# Mutating an antibody Fv against a Pseudomonas aeruginosa DUF2283 protein

Target, a DUF2283 domain-containing protein: MAVMGVVCGYHASLPRYAVRTDDGFAIVDVLVGELRIGDSVRGPLENNGMAVLINRTTGELVEVAVEAVHASQDAAESLLRRK

Starting Fv: VH: QVQLVQSGAEVKKPGSSVKVSCKASGGTLDDSIIGWVRQAPGQGLEWVGSVDWDYGTTNYARKFQGRVTITADKSSNIAYMELTSLRFEDTAVYYCARGDEFYLNYEGSSRSTAMDVWGQGTTVTVSS VL: QSALTQPPSASGSPGQSVTISCTGTYNDGGYLDAISWYQQHAGKVPKLMIFEVSYRASGVPDRFSGSKSGNTASLTVSGLQAEDEADYYCSSHKPGSGYYVFGGGTKLTVL

In silico complex, binder last:
């Protein structure tokens, strides 16, 4: 199911981002493409695994690995820093 | 709150190398990006490079690529910056600084990848 | 050459407002997403004032504010005081890369 979200967090040195959705945070690793703070995205952010997001702000597709979904704020922080 | 304490001033000849240390006290560098920033006399701040403390990933400014090595010694809680093939224009104060390894935009957030803790600086003078 | 361009100097009288600009030269799409501002008094270490464009670091008075419009970030110092006389540097960081850059700096003089 496609979910709308806004990019709201990042790791300093890994291509890992947090996306805020109506159901909490999703944590994604970008494989191809770009995300920036404030970008609006749409895609399958209901399940872990490989996914393609539409970056609605840039009009481009972004390939990601969804590492977590429905995370709380505290969980999102922990997942952003996870090794 | 962690504090960064750097090694003392160095006087070096052209063509030699310098290794500056940056030790954390009052805490650890876990979850940190450690950056190195220099400032030549009368000049601005210039980013040299960084290391992600947890992952060991390093990134160097293009002008220093090939001459700089930044390392993290987790057992001693010390980061190092080594600059080789020194030139007169490498004369500067060298700072280490830390930021958080992530940012998350939410109410009450105080974490930032910006450099919020700075060492006292280490003066490196390159002179004949 | 710095990827962030600042005016070399700015000035104002006590009580006035001064704005210092920081324009991205090499940012894709013109966005300056991770802009921070540092204050450096003569002979002192830099101090973080603003991070992520507009958030004040702990202990920074609210007369320091940050903003961004297009490819230009701005630091505004309102109610200018003598102790605000310092050098100010913008910095950006590309998320995920570990790369930081500083602007050339602006010397703020309080007249």
């Amino acid at each position: 199911m496609a979910v709308m979200g806004v990019v709201c967090g990042y790791h300093a040195s890994l291509p890992r981002y947090a996306v805020r959705t109506d159901d909490g945070f999703a944590i994604v690793d970008v494989l191809v493409g770009e995300l920036r703070i404030g970008d609006s995205v749409r895609g399958p952010l209901e399940n872990n695994g490989m996914a393609v997001l539409i970056n609605r702000t840039t009009g481009e597709l972004v390939e990601v690995a969804v590492e977590a979904v429905h995370a709380s704020q505290d969980a999102a922080e922990s997942l952003l820093r996870r090794k | 709150q962690v504090q960064l304490v750097q090694s003392g001033a160095e006087v070096k000849k052209p063509g030699s190398s310098v290794k500056v240390s940056c030790k954390a006290s009052g805490g650890t560098l876990d979850d940190s990006i450690i950056g190195w920033v220099r400032q030549a006399p009368g000049q601005g701040l210039e980013w040299v490079g960084s290391v992600d403390w947890d992952y060991g990933t390093t990134n160097y400014a293009r002008k220093f690529q090939g001459r700089v090595t930044i390392t993290a010694d987790k057992s001693s809680n010390i980061a190092y910056m080594e600059l080789t093939s020194l030139r007169f224009e490498d004369t500067a104060v060298y700072y280490c600084a830390r930021g958080d390894e992530f940012y998350l935009n939410y109410e009450g957030s105080s974490r930032s990848t910006a450099m919020d803790v700075w060492g006292q600086g280490t003066t490196v003078t390159v002179s004949s | 050459q710095s990827a962030l361009t600042q005016p070399p100097s700015a000035s104002g009288s006590p009580g006035q407002s001064v704005t210092i600009s920081c324009t991205g030269t090499y940012n894709d799409g013109g966005y300056l997403d991770a802009i921070s501002w540092y204050q450096q008094h003569a002979g002192k270490v830099p101090k973080l004032m603003i991070f992520e464009v507009s958030y004040r670091a702990s202990g920074v008075p609210d007369r320091f504010s940050g903003s961004k419009s297009g490819n230009t970030a701005s630091l505004t110092v309102s109610g200018l005081q003598a102790e605000d006389e310092a050098d100010y540097y913008c910095s950006s960081h590309k998320p995920g890369s570990g790369y930081y850059v500083f602007g050339g700096g602006t010397k703020l003089t309080v007249l």

The site spans the target's Cys8–Tyr10 strand, the following Ala12 loop, a helix bearing Glu77, Leu80 and Arg81, and nearby Arg36 and Lys83. Binder residues are marked heavy or light; all others are the target's. Numbering is sequential along each chain. All structures and effects come from computation, not experiment. Each trial mutates the incumbent, the best design so far.

## 1. Heavy F102Y/N105K

This pair is predicted to boost binding and becomes the incumbent. In CDR-H3, heavy Tyr102 lies against Glu77, Leu80 and Arg81 as phenylalanine did, while heavy Lys105 keeps the backbone hydrogen bond with Cys8. Heavy Lys74 and heavy Arg111 no longer sit near like charges, which may help, but neither mutation can be credited alone.

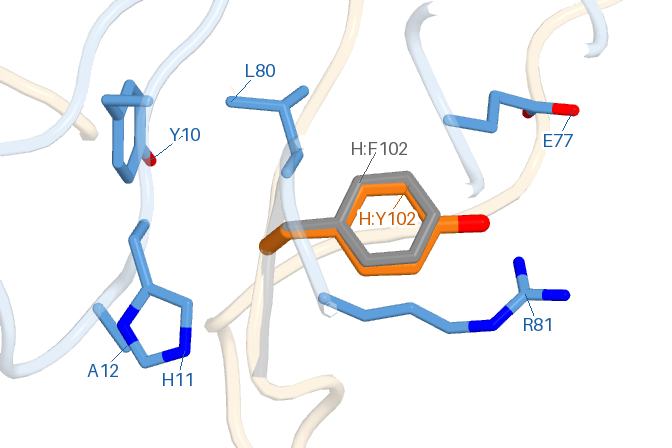
Heavy F102Y near Glu77, Leu80 and Arg81, with the old side chain gray, the new one orange and target residues blue. In every panel, a dashed line is a polar contact in that particular model; some don't hold up in repeat predictions, and the text doesn't count them.

## 2. Heavy Y102K/K105H

Predicted binding diminishes sharply, so the incumbent stays. Heavy His105 preserves the Cys8 contacts, but heavy Lys102 abandons Glu77 and Leu80 and brings a positive charge beside Arg81. Lost ring packing and repulsion are the likely costs.

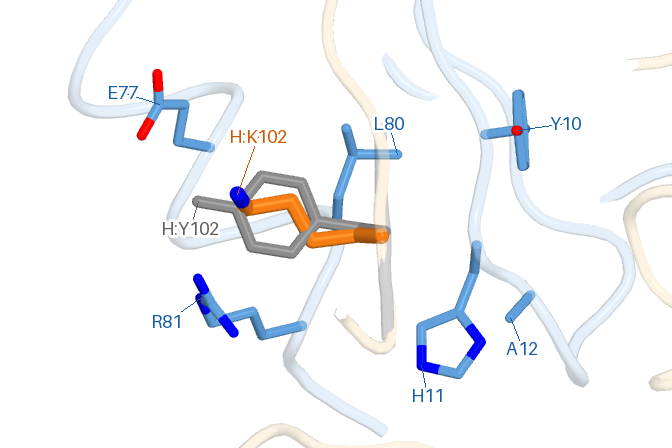
Heavy Y102K with Glu77, Leu80 and Arg81.

## 3. Heavy D31H/Y103F

Together these are predicted to boost binding, and both are carried forward. In CDR-H1, heavy His31 rests against Arg81, replacing aspartate's salt bridge. Heavy Phe103 retains the backbone bond with Tyr10 and the packing against Tyr10 and Ile37, suggesting that the hydroxyl is dispensable. The contacts do not explain the gain.

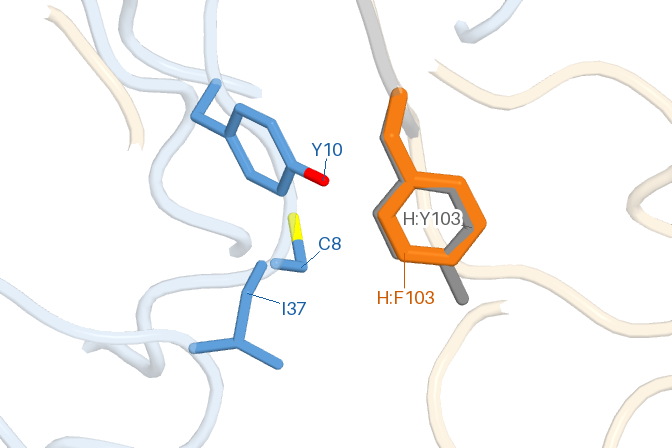
Heavy Y103F with Cys8, Tyr10 and Ile37.

## 4. Heavy F103I, light S97Y

The combination is predicted to diminish binding greatly and is dropped. Heavy Ile103 still holds Tyr10 but no longer reaches Ile37. In CDR-L3, light Tyr97 loses serine's backbone bond with Ala12 and only grazes the loop. Either removing the first ring or adding the second could be responsible.

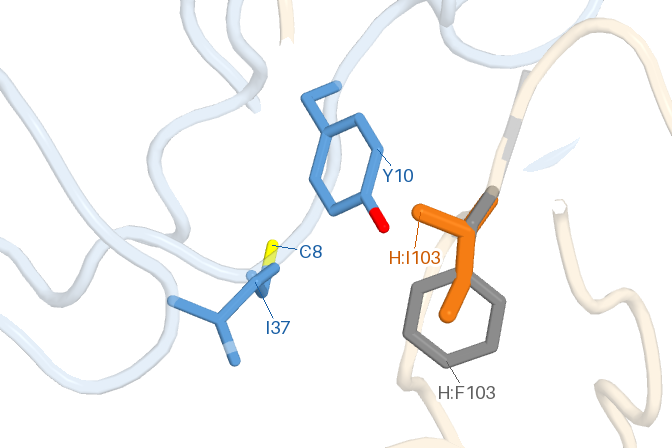
Heavy F103I with Cys8, Tyr10 and Ile37.

## 5. Heavy E101L/F103W

A large drop in binding is predicted, leaving the incumbent in place. Heavy Leu101 keeps its backbone bond with Ala12 but gives up glutamate's hydrogen bond to His11 and contact with Arg81, a neighbor better suited to an acid. Heavy Trp103 retains phenylalanine's contacts, yet heavy Tyr102 and heavy Tyr106 both lose hydrogen bonds to Glu77, hinting that CDR-H3 shifts.

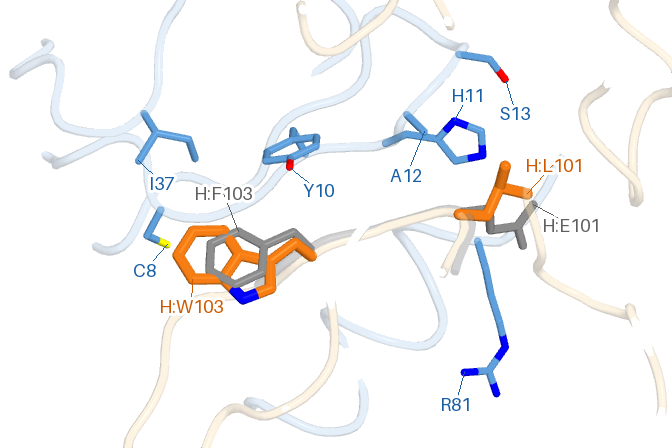
Heavy E101L/F103W with Tyr10, His11, Ile37 and Arg81.

## 6. Heavy T113P

This single mutation is predicted to boost binding and joins the incumbent. Proline keeps threonine's packing against Tyr10 and Ala12 but cannot hydrogen-bond to Tyr10. Light His93 takes up that role, leaving Ala12. Proline may fit this surface snugly while stiffening CDR-H3. Heavy Phe103 loses Ile37, so that contact appears optional.

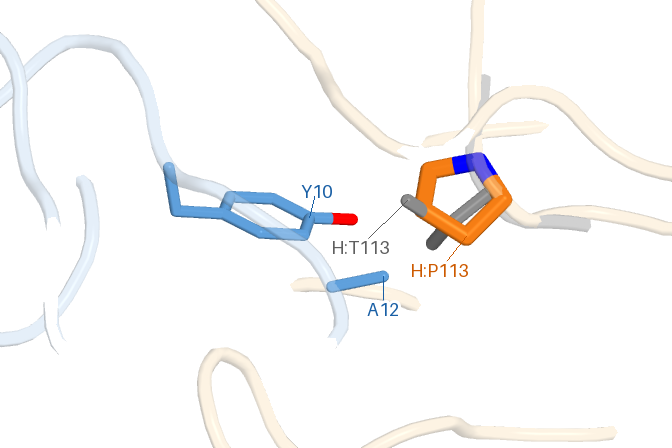
Heavy T113P with Tyr10 and Ala12.

## 7. Heavy D52L, light H93F

Predicted binding is essentially unchanged, and the incumbent stands. In CDR-H2, heavy Leu52 trades a hydrogen bond to Ser13 for packing. Light Phe93 likewise loses the bond to Tyr10 but contacts both Tyr10 and Ala12. Nonpolar contact may offset the missing bonds.

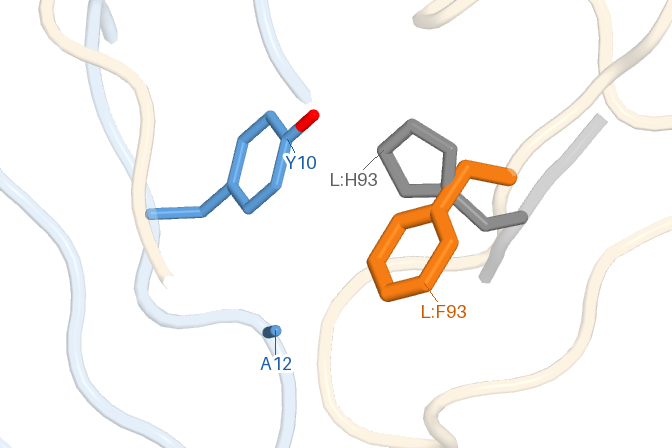
Light H93F with Tyr10 and Ala12.

## 8. Heavy P113G, light G29V

These mutations are predicted to diminish binding and are not kept. Heavy Gly113 leaves Ala12 and scarcely reaches Tyr10, while light Val29 in CDR-L1 merely brushes Arg36. Losing proline's packing and rigidity is the likelier cause.

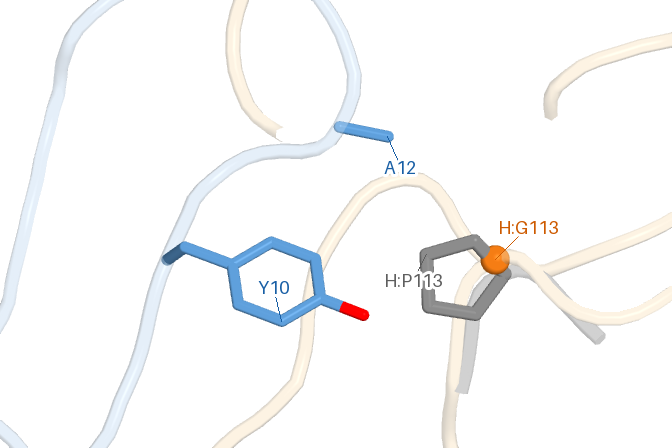
Heavy P113G with Tyr10 and Ala12.

## 9. Heavy H31D/P113N

Binding is predicted to diminish steeply, so both are discarded. Heavy Asp31 restores the salt bridge with Arg81, but heavy Asn113 contacts only Ala12, and heavy Arg111 again approaches the like-charged Arg81. Lost Tyr10 packing plausibly contributes, as with glycine, though the reversion may also cost something.

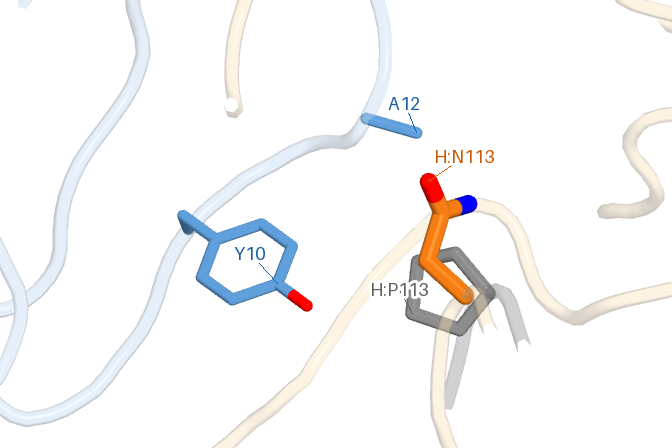
Heavy P113N with Tyr10 and Ala12.

## 10. Heavy D54E/Y55F

No appreciable change in binding is predicted, and neither is adopted. Heavy Glu54 loses aspartate's hold on Lys83. Heavy Phe55 still nestles against His11, Leu14 and Lys83, without tyrosine's hydrogen bonds to the Arg82 and Lys83 backbone. These polar contacts seem to add little.

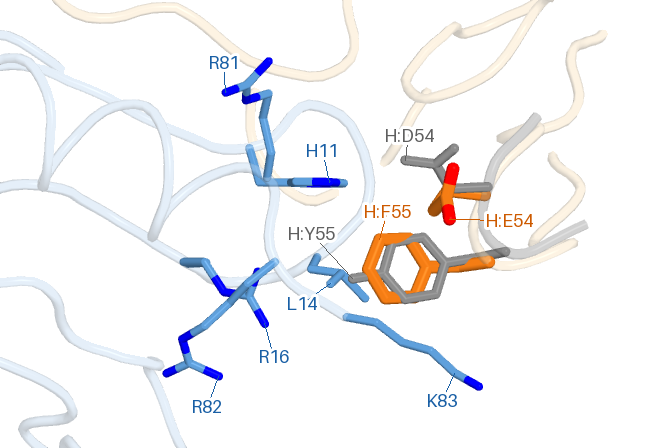
Heavy D54E/Y55F with His11, Leu14, Arg82 and Lys83.

## 11. Heavy D52N, light G96S

The pair leaves predicted binding about level, so the incumbent remains. Heavy Asn52 loses the Ser13 hydrogen bond. Light Ser96 keeps glycine's backbone bonds with His11 and Ala12 and adds contact with Pro15, so a small side chain apparently fits.

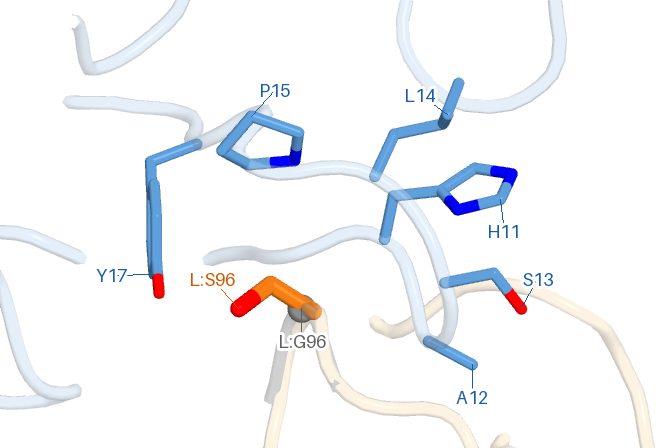
Light G96S with His11, Ala12 and Pro15.

## 12. Heavy Y102R, light G96W

This variant is predicted to diminish binding severely and is rejected. It cannot be placed reliably on the target, so its contacts are unknown. Arginine would replace the ring that packs along the helix and hydrogen-bonds to Glu77, putting positive charge near Arg81. Tryptophan could crowd the close backbone pairing with His11 and Ala12.

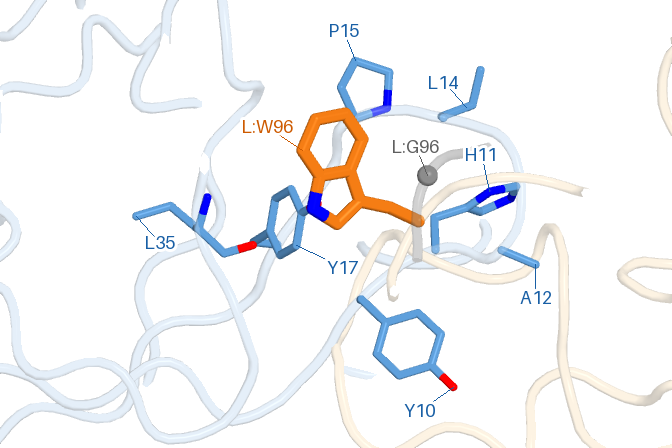
Light G96W, laid onto the incumbent's pose, with His11, Ala12 and Pro15.

## 13. Heavy Y55F, light D33H

Binding is predicted to hold steady, and the incumbent is retained. Heavy Phe55 again keeps its packing without the hydrogen bonds. Light His33 in CDR-L1 forfeits aspartate's salt bridge with Arg36, which therefore seems a minor contributor.

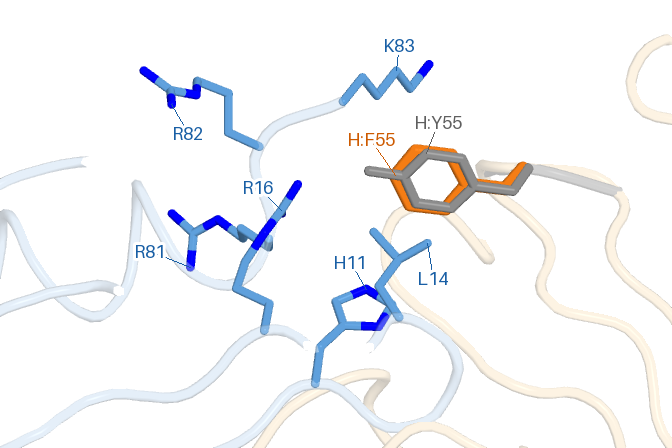
Heavy Y55F with His11, Leu14, Arg82 and Lys83.

## 14. Light H93I/S97N

The predicted effect on binding is negligible, and neither mutation is kept. Light Ile93, like phenylalanine, swaps the Tyr10 hydrogen bond for packing against both Tyr10 and Ala12. Light Asn97 preserves the backbone bond with Ala12 that tyrosine lost, perhaps because it is smaller.

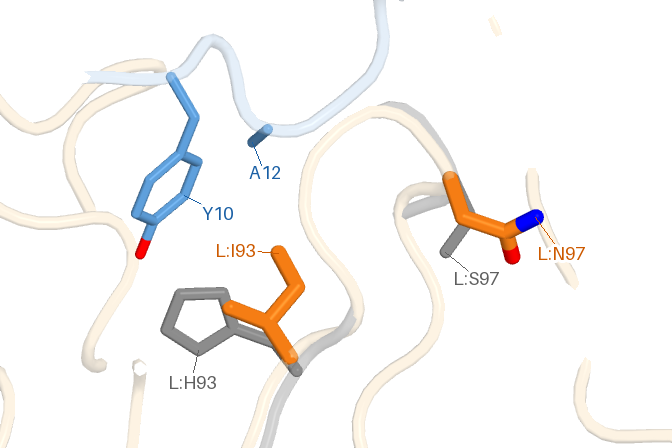
Light H93I/S97N with Tyr10 and Ala12.

## 15. Light D28S

Predicted binding stays much the same, as does the incumbent. Neither aspartate nor serine at this CDR-L1 position contacts the target consistently, which probably explains the indifference.

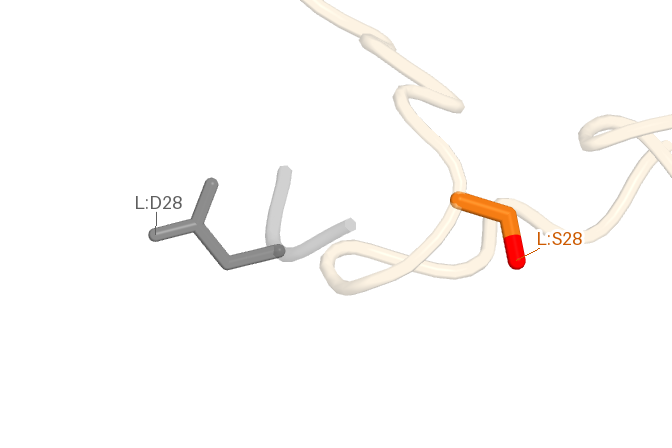
Light D28S, with the old binder laid onto the new pose and no target residue close enough to draw.

## The overall best

The design from trial 6 carries heavy D31H/F102Y/Y103F/N105K/T113P and the original light chain. Its modelled interface is confident, and it is predicted to bind far better than the start.

Final Fv: VH: QVQLVQSGAEVKKPGSSVKVSCKASGGTLDHSIIGWVRQAPGQGLEWVGSVDWDYGTTNYARKFQGRVTITADKSSNIAYMELTSLRFEDTAVYYCARGDEYFLKYEGSSRSPAMDVWGQGTTVTVSS VL: QSALTQPPSASGSPGQSVTISCTGTYNDGGYLDAISWYQQHAGKVPKLMIFEVSYRASGVPDRFSGSKSGNTASLTVSGLQAEDEADYYCSSHKPGSGYYVFGGGTKLTVL

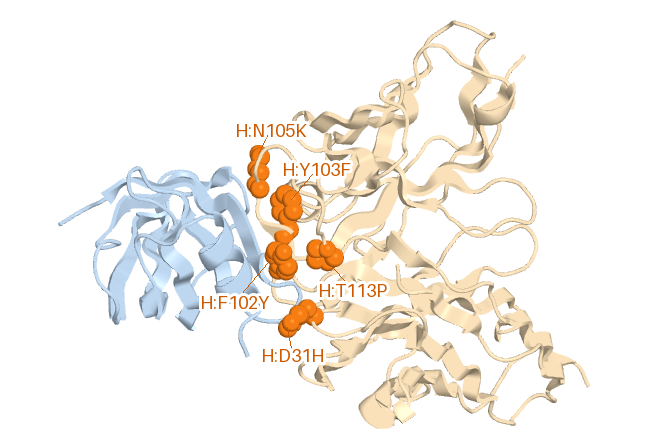
The final complex, with the target pale blue, the binder pale orange and mutated side chains as orange spheres.

## What the target wants

The predictions favor preserving backbone pairing from Cys8 to Ala12, supplied by heavy 101, 103 and 105 and light 96–98. Around Tyr10, they favor phenylalanine at heavy 103 and proline at heavy 113, the only gain traced to one mutation. Against the helix, they favor an aromatic ring at heavy 102 and retaining heavy Glu101 and heavy His31 beside Arg81. Heavy Leu104 and heavy Tyr106 also contact the helix but are untested.

Heavy 52, 54 and 55 and light 28, 33 and 93 tolerate the substitutions tried, though a ring always remains at heavy 55. The predictions disfavor positive charge at heavy 102, leucine at heavy 101, isoleucine or tryptophan at heavy 103, glycine or asparagine at heavy 113, and bulky rings at light 96 or 97. Each of those warnings is an inference from paired mutations.